Reshaping a nanobody against a DUF5753 domain-containing protein from Actinomadura

The chosen site on this target posed a mixed chemical problem. Strands lined with serines, a histidine and a glutamine offered polar partners, while an exposed phenylalanine and a stretch of alanine and methionine offered greasy ones. A lysine and two aspartates added charges of both signs. A binder had to satisfy all of these at once.

The target, a DUF5753 domain-containing protein from Actinomadura, had this sequence: MSAATKTATAKTCPAWCAGDHADSADYRHHQGRGITPTFGLYASISWSEPLTATARAMDAGPKVFFKVGDGSLSLTAQQATDLAEVMEELERDDAAGLLRDMVARIERAS

The binder was a nanobody, numbered here sequentially along its chain, and it began as: QVQLVETGGGLVQAGGSLRLSCAASGSGFIIERAGWFRQAPGKEREFVATINIGTGKTYYADSVKGRFTISRDNGKNMVYLQMHSLKPEDTAIYYCAAVILDLDYGPFLDMYWGQGTQVTVSS

Computed backbone of the complex, before any changes:
């Protein structure tokens, strides 16, 4: 008998999920395909879906995982939006477009 | 490799105060959310409080609202639980928990736990 026995809300993959999950005891890990628009930029969306009551109390929600050069960031949709605005001011439209695309995908799936 | 260590537990009289600390050590990680859980003998582990590390937003179990405050110091990778107006019912082992991105494992979050610190509230 499973711990989530009676009225667990059925969860399906967010629309952005590639479908290849890596589960732990507490989480089902969703990840979208990574996008590399040019050398030195990368982003993907992830969500560690909580499977237990303790994990649900600690749910961090979907994230944009963003790489620029050697740096990595894990961003909420709002943080990714704010960073995209900065990138537009710096005339880095490639980075801004990538960030805004990730945010749009998160927002459509919510 | 990330390790969480709780300190600050002890024996205190009812109505007293205590401050728990949780230190995160290691390299190559980002903490997204931290929290405190507690477990009394013979009971299931229960949620106490959580904080979003990035925004500072907090949530509390009803049984501790107004008495307990969770806070963070991001520069030191520390999370705290300030406890006031302690009751014998607060007696438990208190566990720090954190939802952490380990950069060596890609974009996936997982939950990490400390070994716990005992809080005993005498009447």
């Amino acid at each position: 008998m499973s711990a989530a026995t009676k009225t667990a809300t059925a969860k399906t993959c967010p629309a952005w999920c590639a479908g290849d999950h890596a589960d732990s005891a507490d989480y089902r890990h969703h990840q979208g395909r990574g996008i590399t628009p040019t050398f030195g930029l990368y982003a993907s969306i992830s969500w560690s879906e909580p499977l237990t009551a303790t994990a649900r109390a600690m749910d961090a929600g979907p994230k944009v995982f963003f790489k620029v050069g050697d740096g990595s960031l894990s961003l909420t949709a709002q943080q990714a939006t704010d960073l995209a605005e900065v990138m537009e001011e710096l005339e880095r439209d490639d980075a801004a477009g990538l960030l805004r695309d990730m945010v749009a995908r998160i927002e459509r799936a919510s | 490799q990330v390790q969480l260590v709780e300190t600050g537990g002890g024996l205190v009289q009812a109505g007293g105060s205590l401050r728990l600390s949780c230190a995160a050590s290691g390299s190559g990680f980002i903490i997204e959310r931290a929290g405190w859980f507690r477990q009394a003998p013979g009971k299931e582990r229960e949620f106490v409080a959580t904080i979003n590390i990035g925004t500072g937003k907090t949530y509390y179990a009803d049984s501790v609202k107004g008495r307990f405050t969770i806070s963070r110091d991001n520069g030191k990778n520390m999370v705290y639980l300030q406890m006031h107006s302690l009751k014998p019912e607060d007696t438990a082992i208190y566990y720090c928990a954190a939802v952490i991105l380990d950069l060596d494992y890609g974009p996936f979050l997982d939950m990490y736990w400390g070994q716990g610190t005992q809080v005993t509230v005498s009447s």

Everything said here about structure and binding is a computational inference, not an observation, and whether any of these proteins really binds is unknown.

In the starting model, the nanobody's first loop placed Glu32 beside the target's Lys63 and Arg33 over the target's Met58. Its long third loop did most of the remaining work. Val99 and Met111 lay near target Met58, Leu101 and Pro107 met target Phe65, Phe108 covered target His29 and Gln31, and Asp110 bonded to target Ser24. Framework residues Phe37 and Phe47 rested on the target's helical patch. Each mutant below was built from the working design, meaning the best predicted binder up to that point.

The first mutant was P107S. Pro107, in the third loop, nestled against the target's Gln31, Ser46 and Phe65, and its backbone hydrogen-bonded to Ser46. The replacement was predicted to leave the binder's hold on the target looser than in the working design, which therefore stayed unchanged. The model gave no reliable placement for the mutant, so its new contacts could not be read. One likely factor is that serine is smaller and more polar than proline, a poorer match for target Phe65.

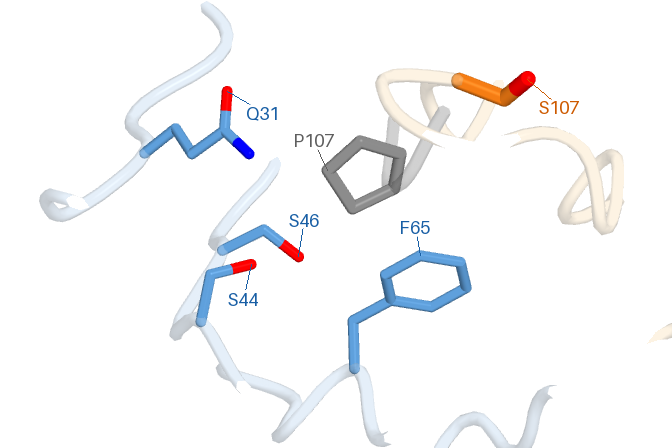
P107S laid onto the earlier design's pose, with the old side chain in gray, the new one in orange and the target's Gln31, Ser44, Ser46 and Phe65 in blue. These views use one predicted model apiece and draw its polar contacts as dashes; the text follows the consensus of the predictions, so the two can differ.

Next came D110E. Asp110, near the end of the third loop, hydrogen-bonded to the target's Ser24 but sat close to the target's Asp26, which carries the same negative charge. Against the target, the D110E form was predicted to perform better than the working design, and it was carried forward. Glu110 kept the bond to Ser24 and added one to target His29. Glutamate has the same charge as aspartate on a longer side chain, and that extra reach probably helped.

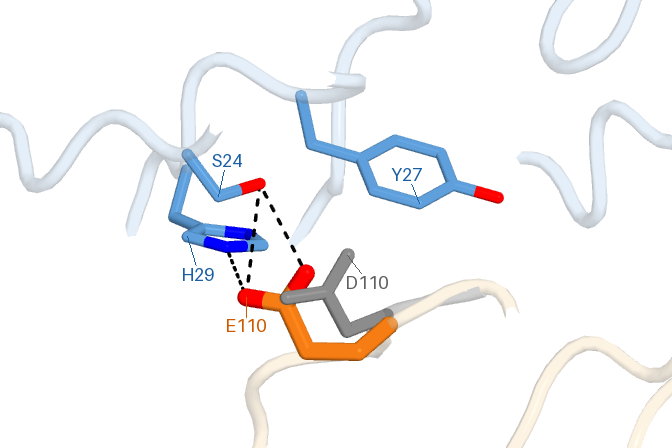
D110E beside the target's Ser24, Tyr27 and His29.

The next mutant joined three replacements, L101H+L103F+E110T. In the working design, Leu101 pressed on the target's Phe65, Leu103 only grazed target Phe65 and Ser72, and Glu110 held target Ser24 and His29. Together the replacements were predicted to impair binding, and the working design was kept. His101 gained a hydrogen bond to target Ser74, and Phe103 made only glancing contacts, but Thr110 touched nothing on the target consistently. The loss of the acid's two bonds may have outweighed the gain at Ser74, though the three effects cannot be separated.

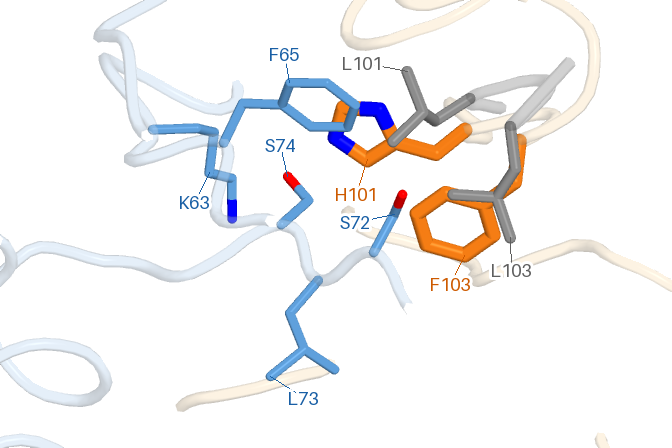
L101H and L103F near the target's Lys63, Phe65, Ser72, Leu73 and Ser74.

R33G then changed the first loop. Arg33 lay across the target's Met58, and glycine would remove its entire side chain. The R33G variant of the binder was predicted to lose a great deal of affinity, so Arg33 remained. No dependable pose emerged for the mutant. The simplest inference is that glycine had nothing with which to cover Met58.

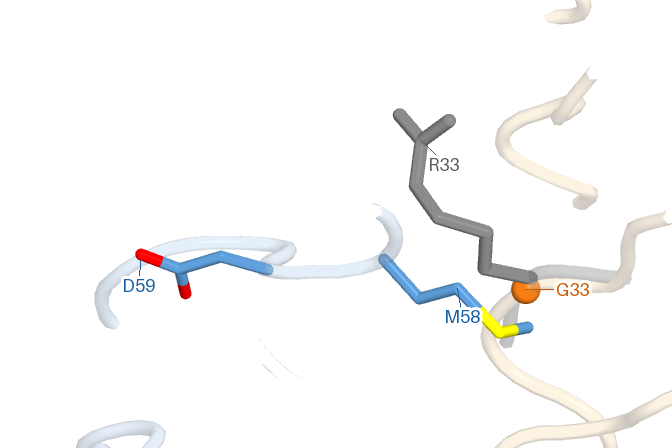
R33G at the target's Met58 and Asp59.

At the neighboring position, E32D shortened an acid. Glu32 formed a salt bridge with the target's Lys63 and a hydrogen bond to target Ser74. The model expected this replacement to leave the binder's hold on the target tighter than before, and E32D joined the working design. Asp32 kept the salt bridge but gave up the bond to Ser74. Nearby, Arg33 now touched target Ala60, although it also came close to Lys63, another positive charge. Keeping the negative charge opposite Lys63 probably mattered, but the contacts do not fully explain why the shorter acid came out ahead.

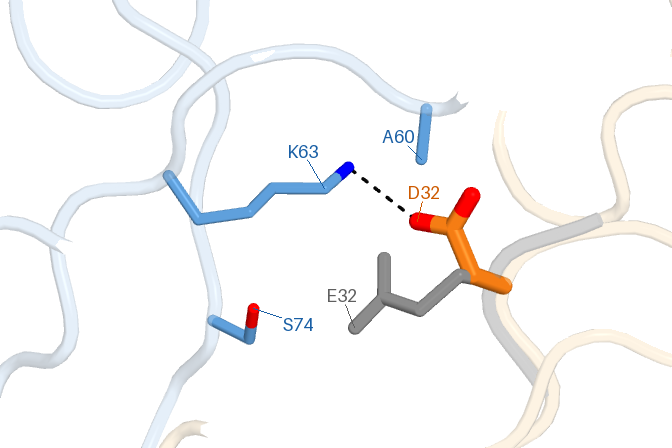
E32D facing the target's Ala60, Lys63 and Ser74.

Another triple mutant followed: D32Y+P107S+F108Q. Asp32 held the target's Lys63, Pro107 met target Gln31, Ser46 and Phe65, and Phe108 covered target His29 and Gln31. Against the target, this form was predicted to perform much worse than the working design, and none of its replacements was retained. The model could not settle on a pose. The mutant gave up a negative charge and two nonpolar side chains at once, a plausible cause of the large drop, but no single replacement can be blamed.

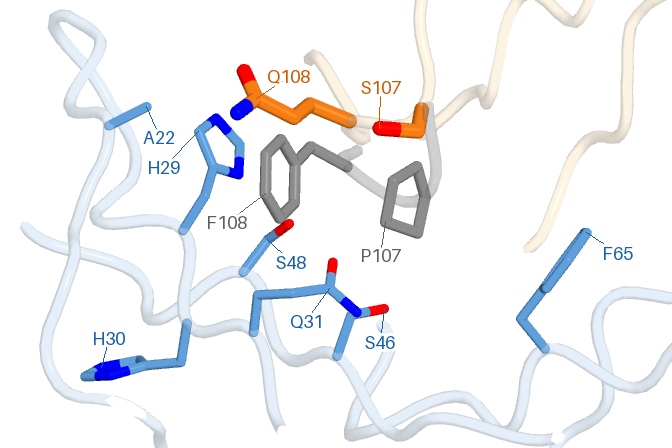
P107S and F108Q among the target's Ala22, His29, His30, Gln31, Ser46, Ser48 and Phe65.

A98N+V99L+Y105K changed three more places in the third loop. Ala98 only brushed the target's Met58, Val99 sat firmly against that same methionine, and Tyr105 had no lasting contact with the target. The combination was predicted to bind better than the working design, and all three replacements were carried forward. Leu99 now reached target Tyr27 as well as Met58, while Asn98 still only brushed Met58 and Lys105 still touched nothing. The longer nonpolar side chain at 99 offers the most visible explanation, but the trial did not isolate it.

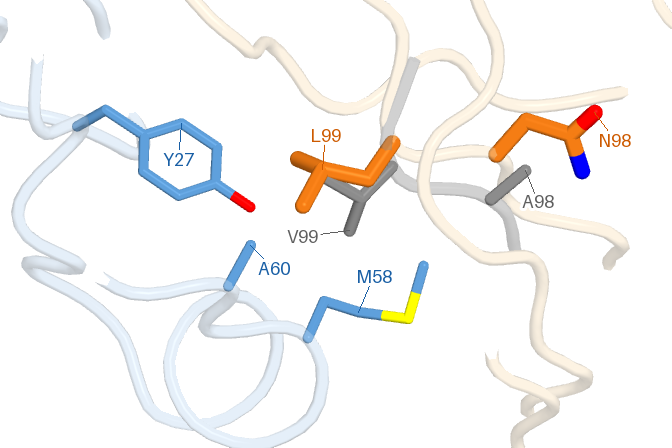
A98N and V99L near the target's Tyr27, Met58 and Ala60.

M111L swapped one long nonpolar side chain for another. Met111 lay against the target's Tyr27, Ala55 and Met58. The M111L variant was predicted to keep its affinity, and with no gain to justify a change, the working design retained Met111. Leu111 touched the same three target residues, which suggests that either side chain could fill this greasy spot.

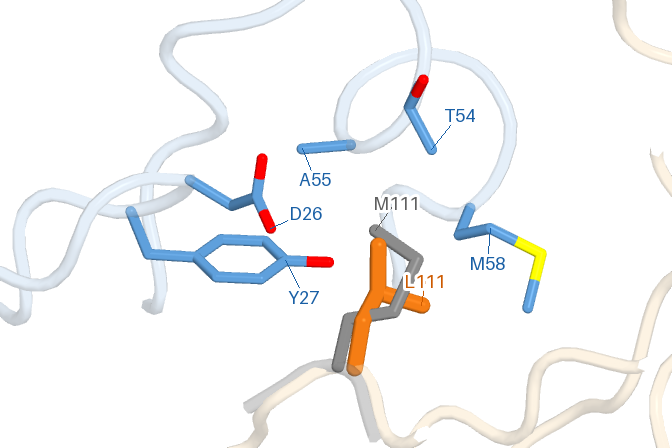
M111L against the target's Asp26, Tyr27, Thr54, Ala55 and Met58.

M111V put a shorter, branched side chain at the same position, again in place of the contacts with target Tyr27, Ala55 and Met58. This replacement was predicted to leave the binder's hold on the target looser, and Met111 stayed. Val111 still met Met58, and its backbone bonded to Tyr27, but it no longer covered Ala55. Elsewhere, Leu99 lost its contact with Tyr27 and Glu110 lost its bond to Ser24. Valine was probably too short to fill the space that methionine and leucine could both occupy.

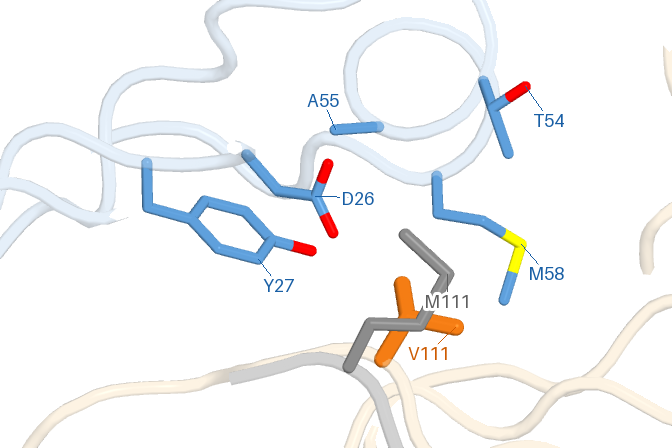
M111V against the target's Asp26, Tyr27, Thr54, Ala55 and Met58.

L109H brought a polar ring into the third loop. Leu109 rested on the target's Lys63, and its backbone hydrogen-bonded to target Ser48. In the prediction, the L109H form performed better against the target than the working design, and His109 was adopted. It kept the backbone bond and the contact with Lys63 while adding one with target Ala60. Asp32 and Leu99 also came to touch Ala60. A side chain both flat and polar may suit this mixed patch better than a purely greasy one.

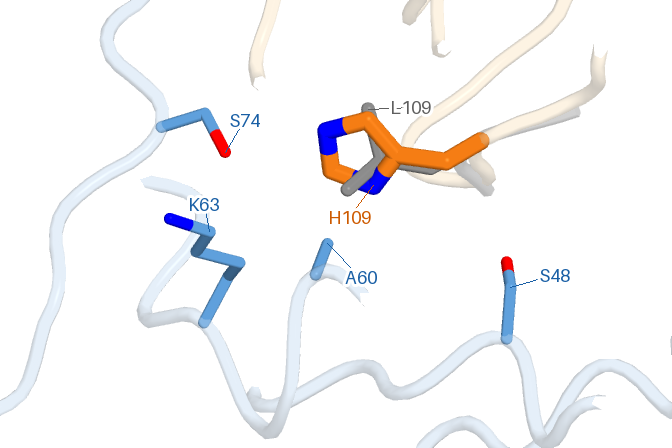
L109H near the target's Ser48, Ala60, Lys63 and Ser74.

E110L removed a charge while keeping a side chain of moderate size. Glu110 hydrogen-bonded to the target's Ser24 and His29 and lay against target Tyr27, despite the nearby negative charge of target Asp26. The replacement was predicted to impair binding severely, and Glu110 was retained. Leu110 made only slight contact with His29. Leucine cannot form side-chain hydrogen bonds, so the likely cost was the loss of both polar partners.

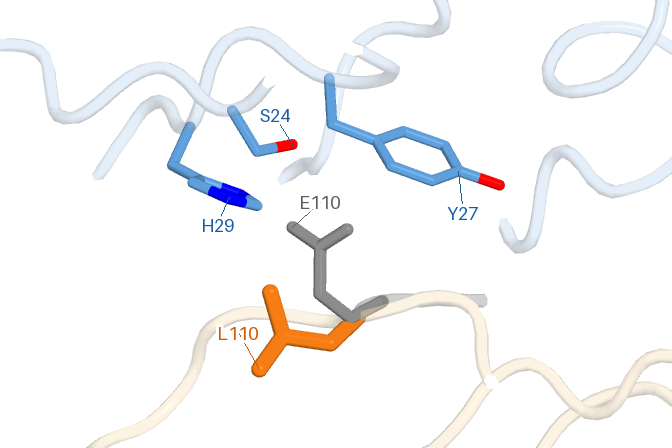
E110L beside the target's Ser24, Tyr27 and His29.

E110K reversed the charge at that position, where Glu110 again held target Ser24 and His29, touched Tyr27 and sat close to the like charge of target Asp26. The E110K variant was predicted to lose much of its affinity, and it was not kept. Lys110 made no lasting contact with the target, even though Asp32 picked up a bond to target Ser74. The opposite charge of Asp26 was evidently not enough in the model, and the missing bonds to Ser24 and His29 are the likeliest reason.

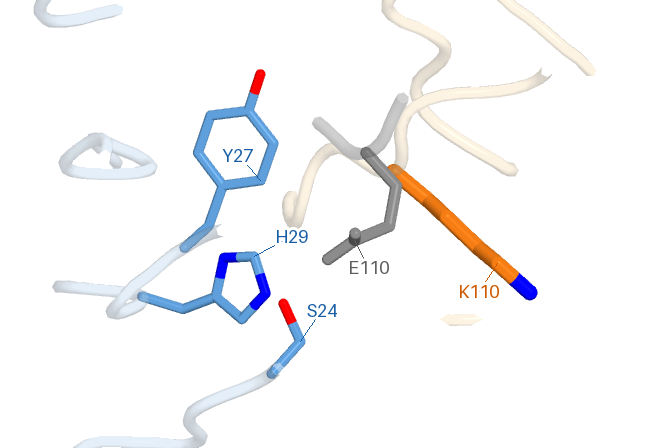
E110K beside the target's Ser24, Tyr27 and His29.

N98Q+L101F+E110T combined three replacements. Asn98 brushed the target's Met58, Leu101 pressed on target Phe65, and Glu110 held target Ser24 and His29. The model had this mutant holding the target much more loosely than the working design, which went forward unaltered. Phe101 covered both Phe65 and target Ser74, and Gln98 still brushed Met58, but Thr110 made no stable contact. The loss of the acid's bonds probably contributed, although the combination hides each share.

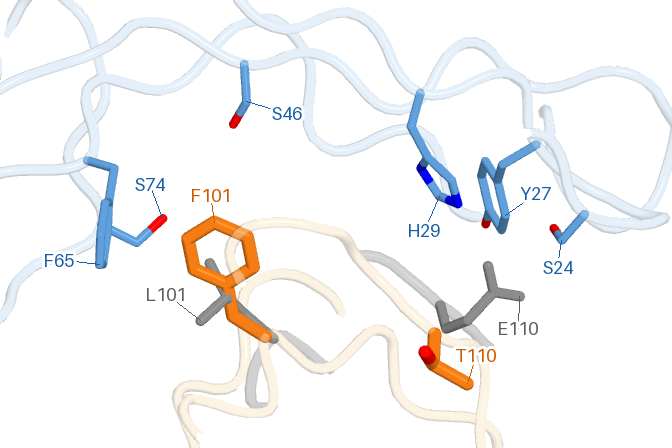
L101F and E110T among the target's Ser24, Tyr27, His29, Ser46, Phe65 and Ser74.

D32E+L99I+M111I lengthened an acid and put isoleucine at two nonpolar positions. Asp32 paired with the target's Lys63 and touched target Ala60. Leu99 lay against target Tyr27, Met58, Asp59 and Ala60, and Met111 against target Asp26, Tyr27, Thr54, Ala55 and Met58. Against the target, the triple mutant was predicted to perform much worse than the working design, so all three original residues stayed. No trustworthy pose was found. Isoleucine is bulkier close to the backbone than leucine or methionine, which may have spoiled the fit, but the trial cannot say at which position.

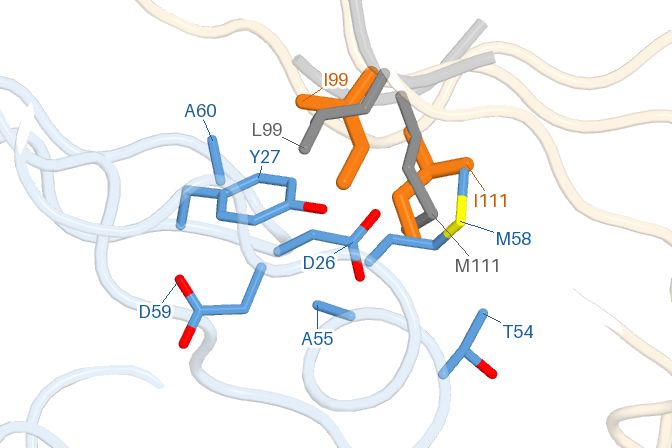
L99I and M111I laid onto the earlier design's pose, with the target's Asp26, Tyr27, Thr54, Ala55, Met58, Asp59 and Ala60.

D32L changed the acid at 32 alone. Asp32 formed the salt bridge with target Lys63 and touched target Ala60. The replacement was predicted to impair binding by a wide margin, and Asp32 was kept. Leu32 only skimmed Lys63, and His109 lost its backbone bond to target Ser48. An uncharged side chain could not balance the lysine's positive charge, the likely root of the loss.

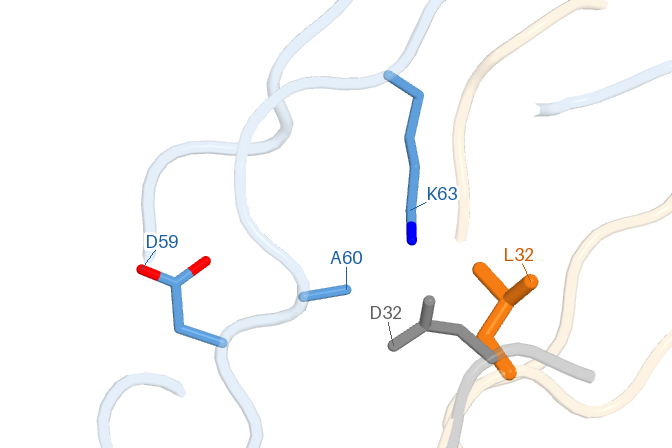
D32L facing the target's Asp59, Ala60 and Lys63.

R33K exchanged one positively charged residue for another. Arg33 lay on the target's Met58, and its side chain hydrogen-bonded to the backbone of target Asp59. The R33K variant was predicted to lose affinity, so the arginine remained. Yet Lys33 kept both contacts. The local picture therefore does not explain the result; the visible losses were elsewhere, where Asp32 and His109 no longer touched target Ala60.

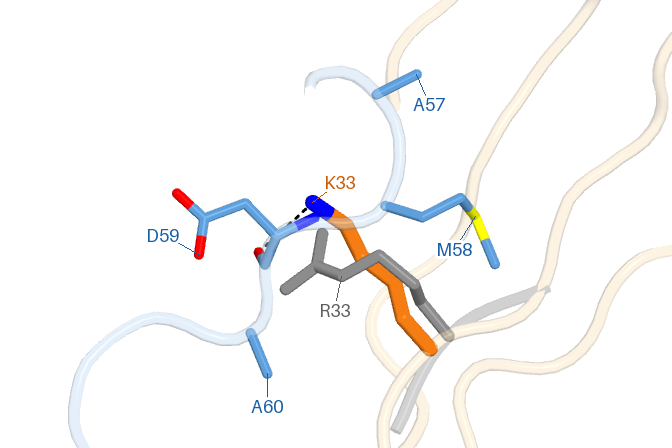
R33K near the target's Ala57, Met58, Asp59 and Ala60.

P107W placed a large aromatic side chain where Pro107 met target Ser46 and Phe65 and bonded to Ser46 through its backbone. The replacement was predicted to leave the binder's hold on the target much looser, and Pro107 was retained. Trp107 lay on Phe65 and target Gln31, but the backbone bond to Ser46 was gone. Tryptophan was probably too bulky for this place, even though its ring could still cover Phe65.

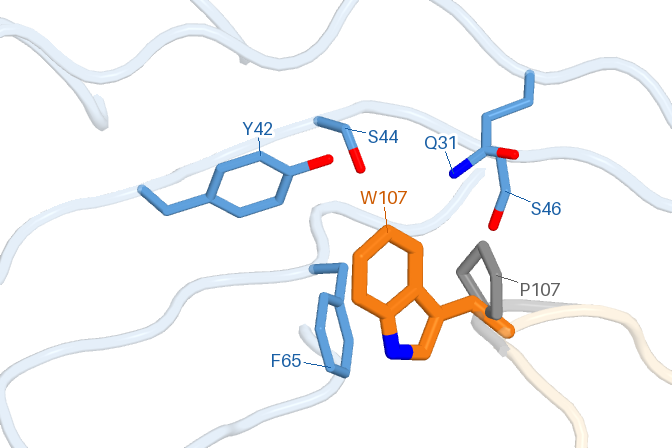
P107W among the target's Gln31, Tyr42, Ser44, Ser46 and Phe65.

G35S added a small polar side chain at the end of the first loop, where Gly35 only brushed the target's Met58. In the model, the G35S form performed worse against the target than the working design, and the glycine stayed. Ser35 actually pressed more fully on Met58, so added contact did not bring a predicted benefit. A polar group against a greasy methionine may have been a poor match.

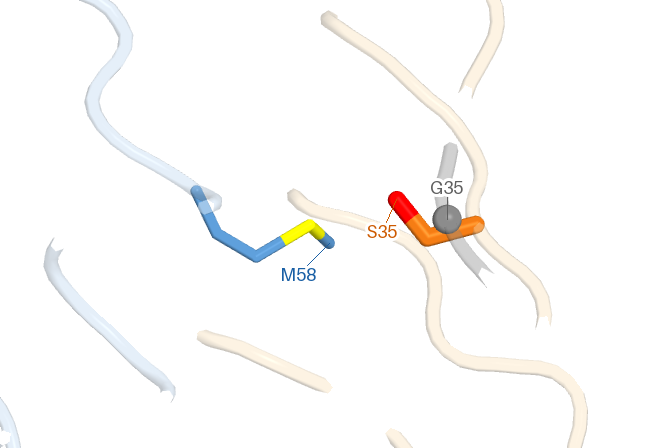
G35S at the target's Met58.

H109P replaced the ring that touched the target's Ala60 and Lys63, at a position whose backbone bonded to target Ser48. The replacement was predicted to impair binding, and His109 was kept. Pro109 touched Ser48 but lost the backbone bond and both earlier side-chain contacts. Neighboring Pro107 also lost its backbone bond to target Ser46. Proline's rigid ring probably could not support the arrangement that histidine allowed.

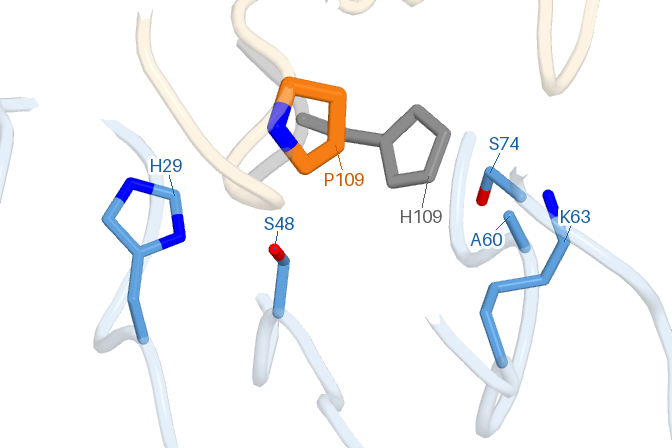
H109P near the target's His29, Ser48, Ala60, Lys63 and Ser74.

The best predicted binder overall was thus the working design carrying E32D, A98N, V99L, Y105K, L109H and D110E, with a computed advantage over the start that was large. Its sequence was: QVQLVETGGGLVQAGGSLRLSCAASGSGFIIDRAGWFRQAPGKEREFVATINIGTGKTYYADSVKGRFTISRDNGKNMVYLQMHSLKPEDTAIYYCANLILDLDKGPFHEMYWGQGTQVTVSS

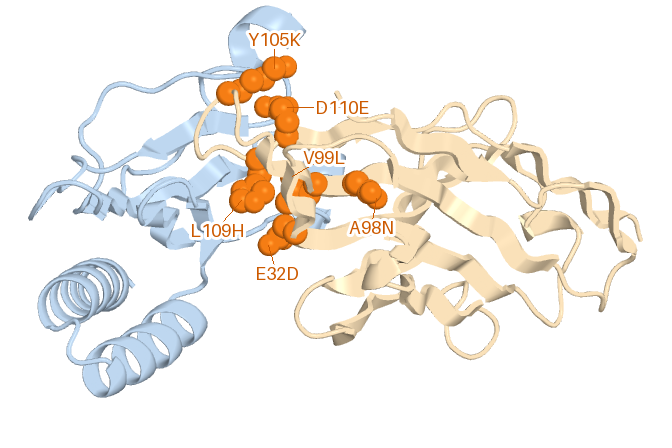
The whole final complex, with the target in pale blue, the binder in pale orange and the side chains that differ from the start as orange spheres.

What does this target want from a binder? The predictions favor an acid at position 32, facing the target's Lys63, with aspartate preferred to glutamate and leucine strongly disfavored. At 33 they favor arginine over the target's Met58; lysine was a weaker substitute and glycine a much poorer one. Position 35 is best left as glycine.

In the third loop, glutamate at 110 stands out, because it can bond to the target's Ser24 and His29. In the predictions, aspartate was weaker there, leucine and lysine were much worse, and threonine appeared only in losing combinations. Position 111 calls for a long, flexible nonpolar side chain: methionine and leucine came out about equal, valine was worse, and isoleucine appeared only in a losing combination. Position 107 favors compact proline over smaller, polar serine or bulky tryptophan, and 109 favors histidine over leucine or proline.

Other lessons are less certain. Leucine at 99 arrived in a successful trio, so its own value is only suggested, as is that of Asn98 and Lys105. Leucine at 101 and phenylalanine at 108 were challenged only in combinations, and both still cover the target in the final model. The broad advice the predictions favor is to match the lysine with an acid, keep the bonds to Ser24 and His29, fill the greasy patch with side chains that fit, and not to assume that an extra contact means a better predicted binder.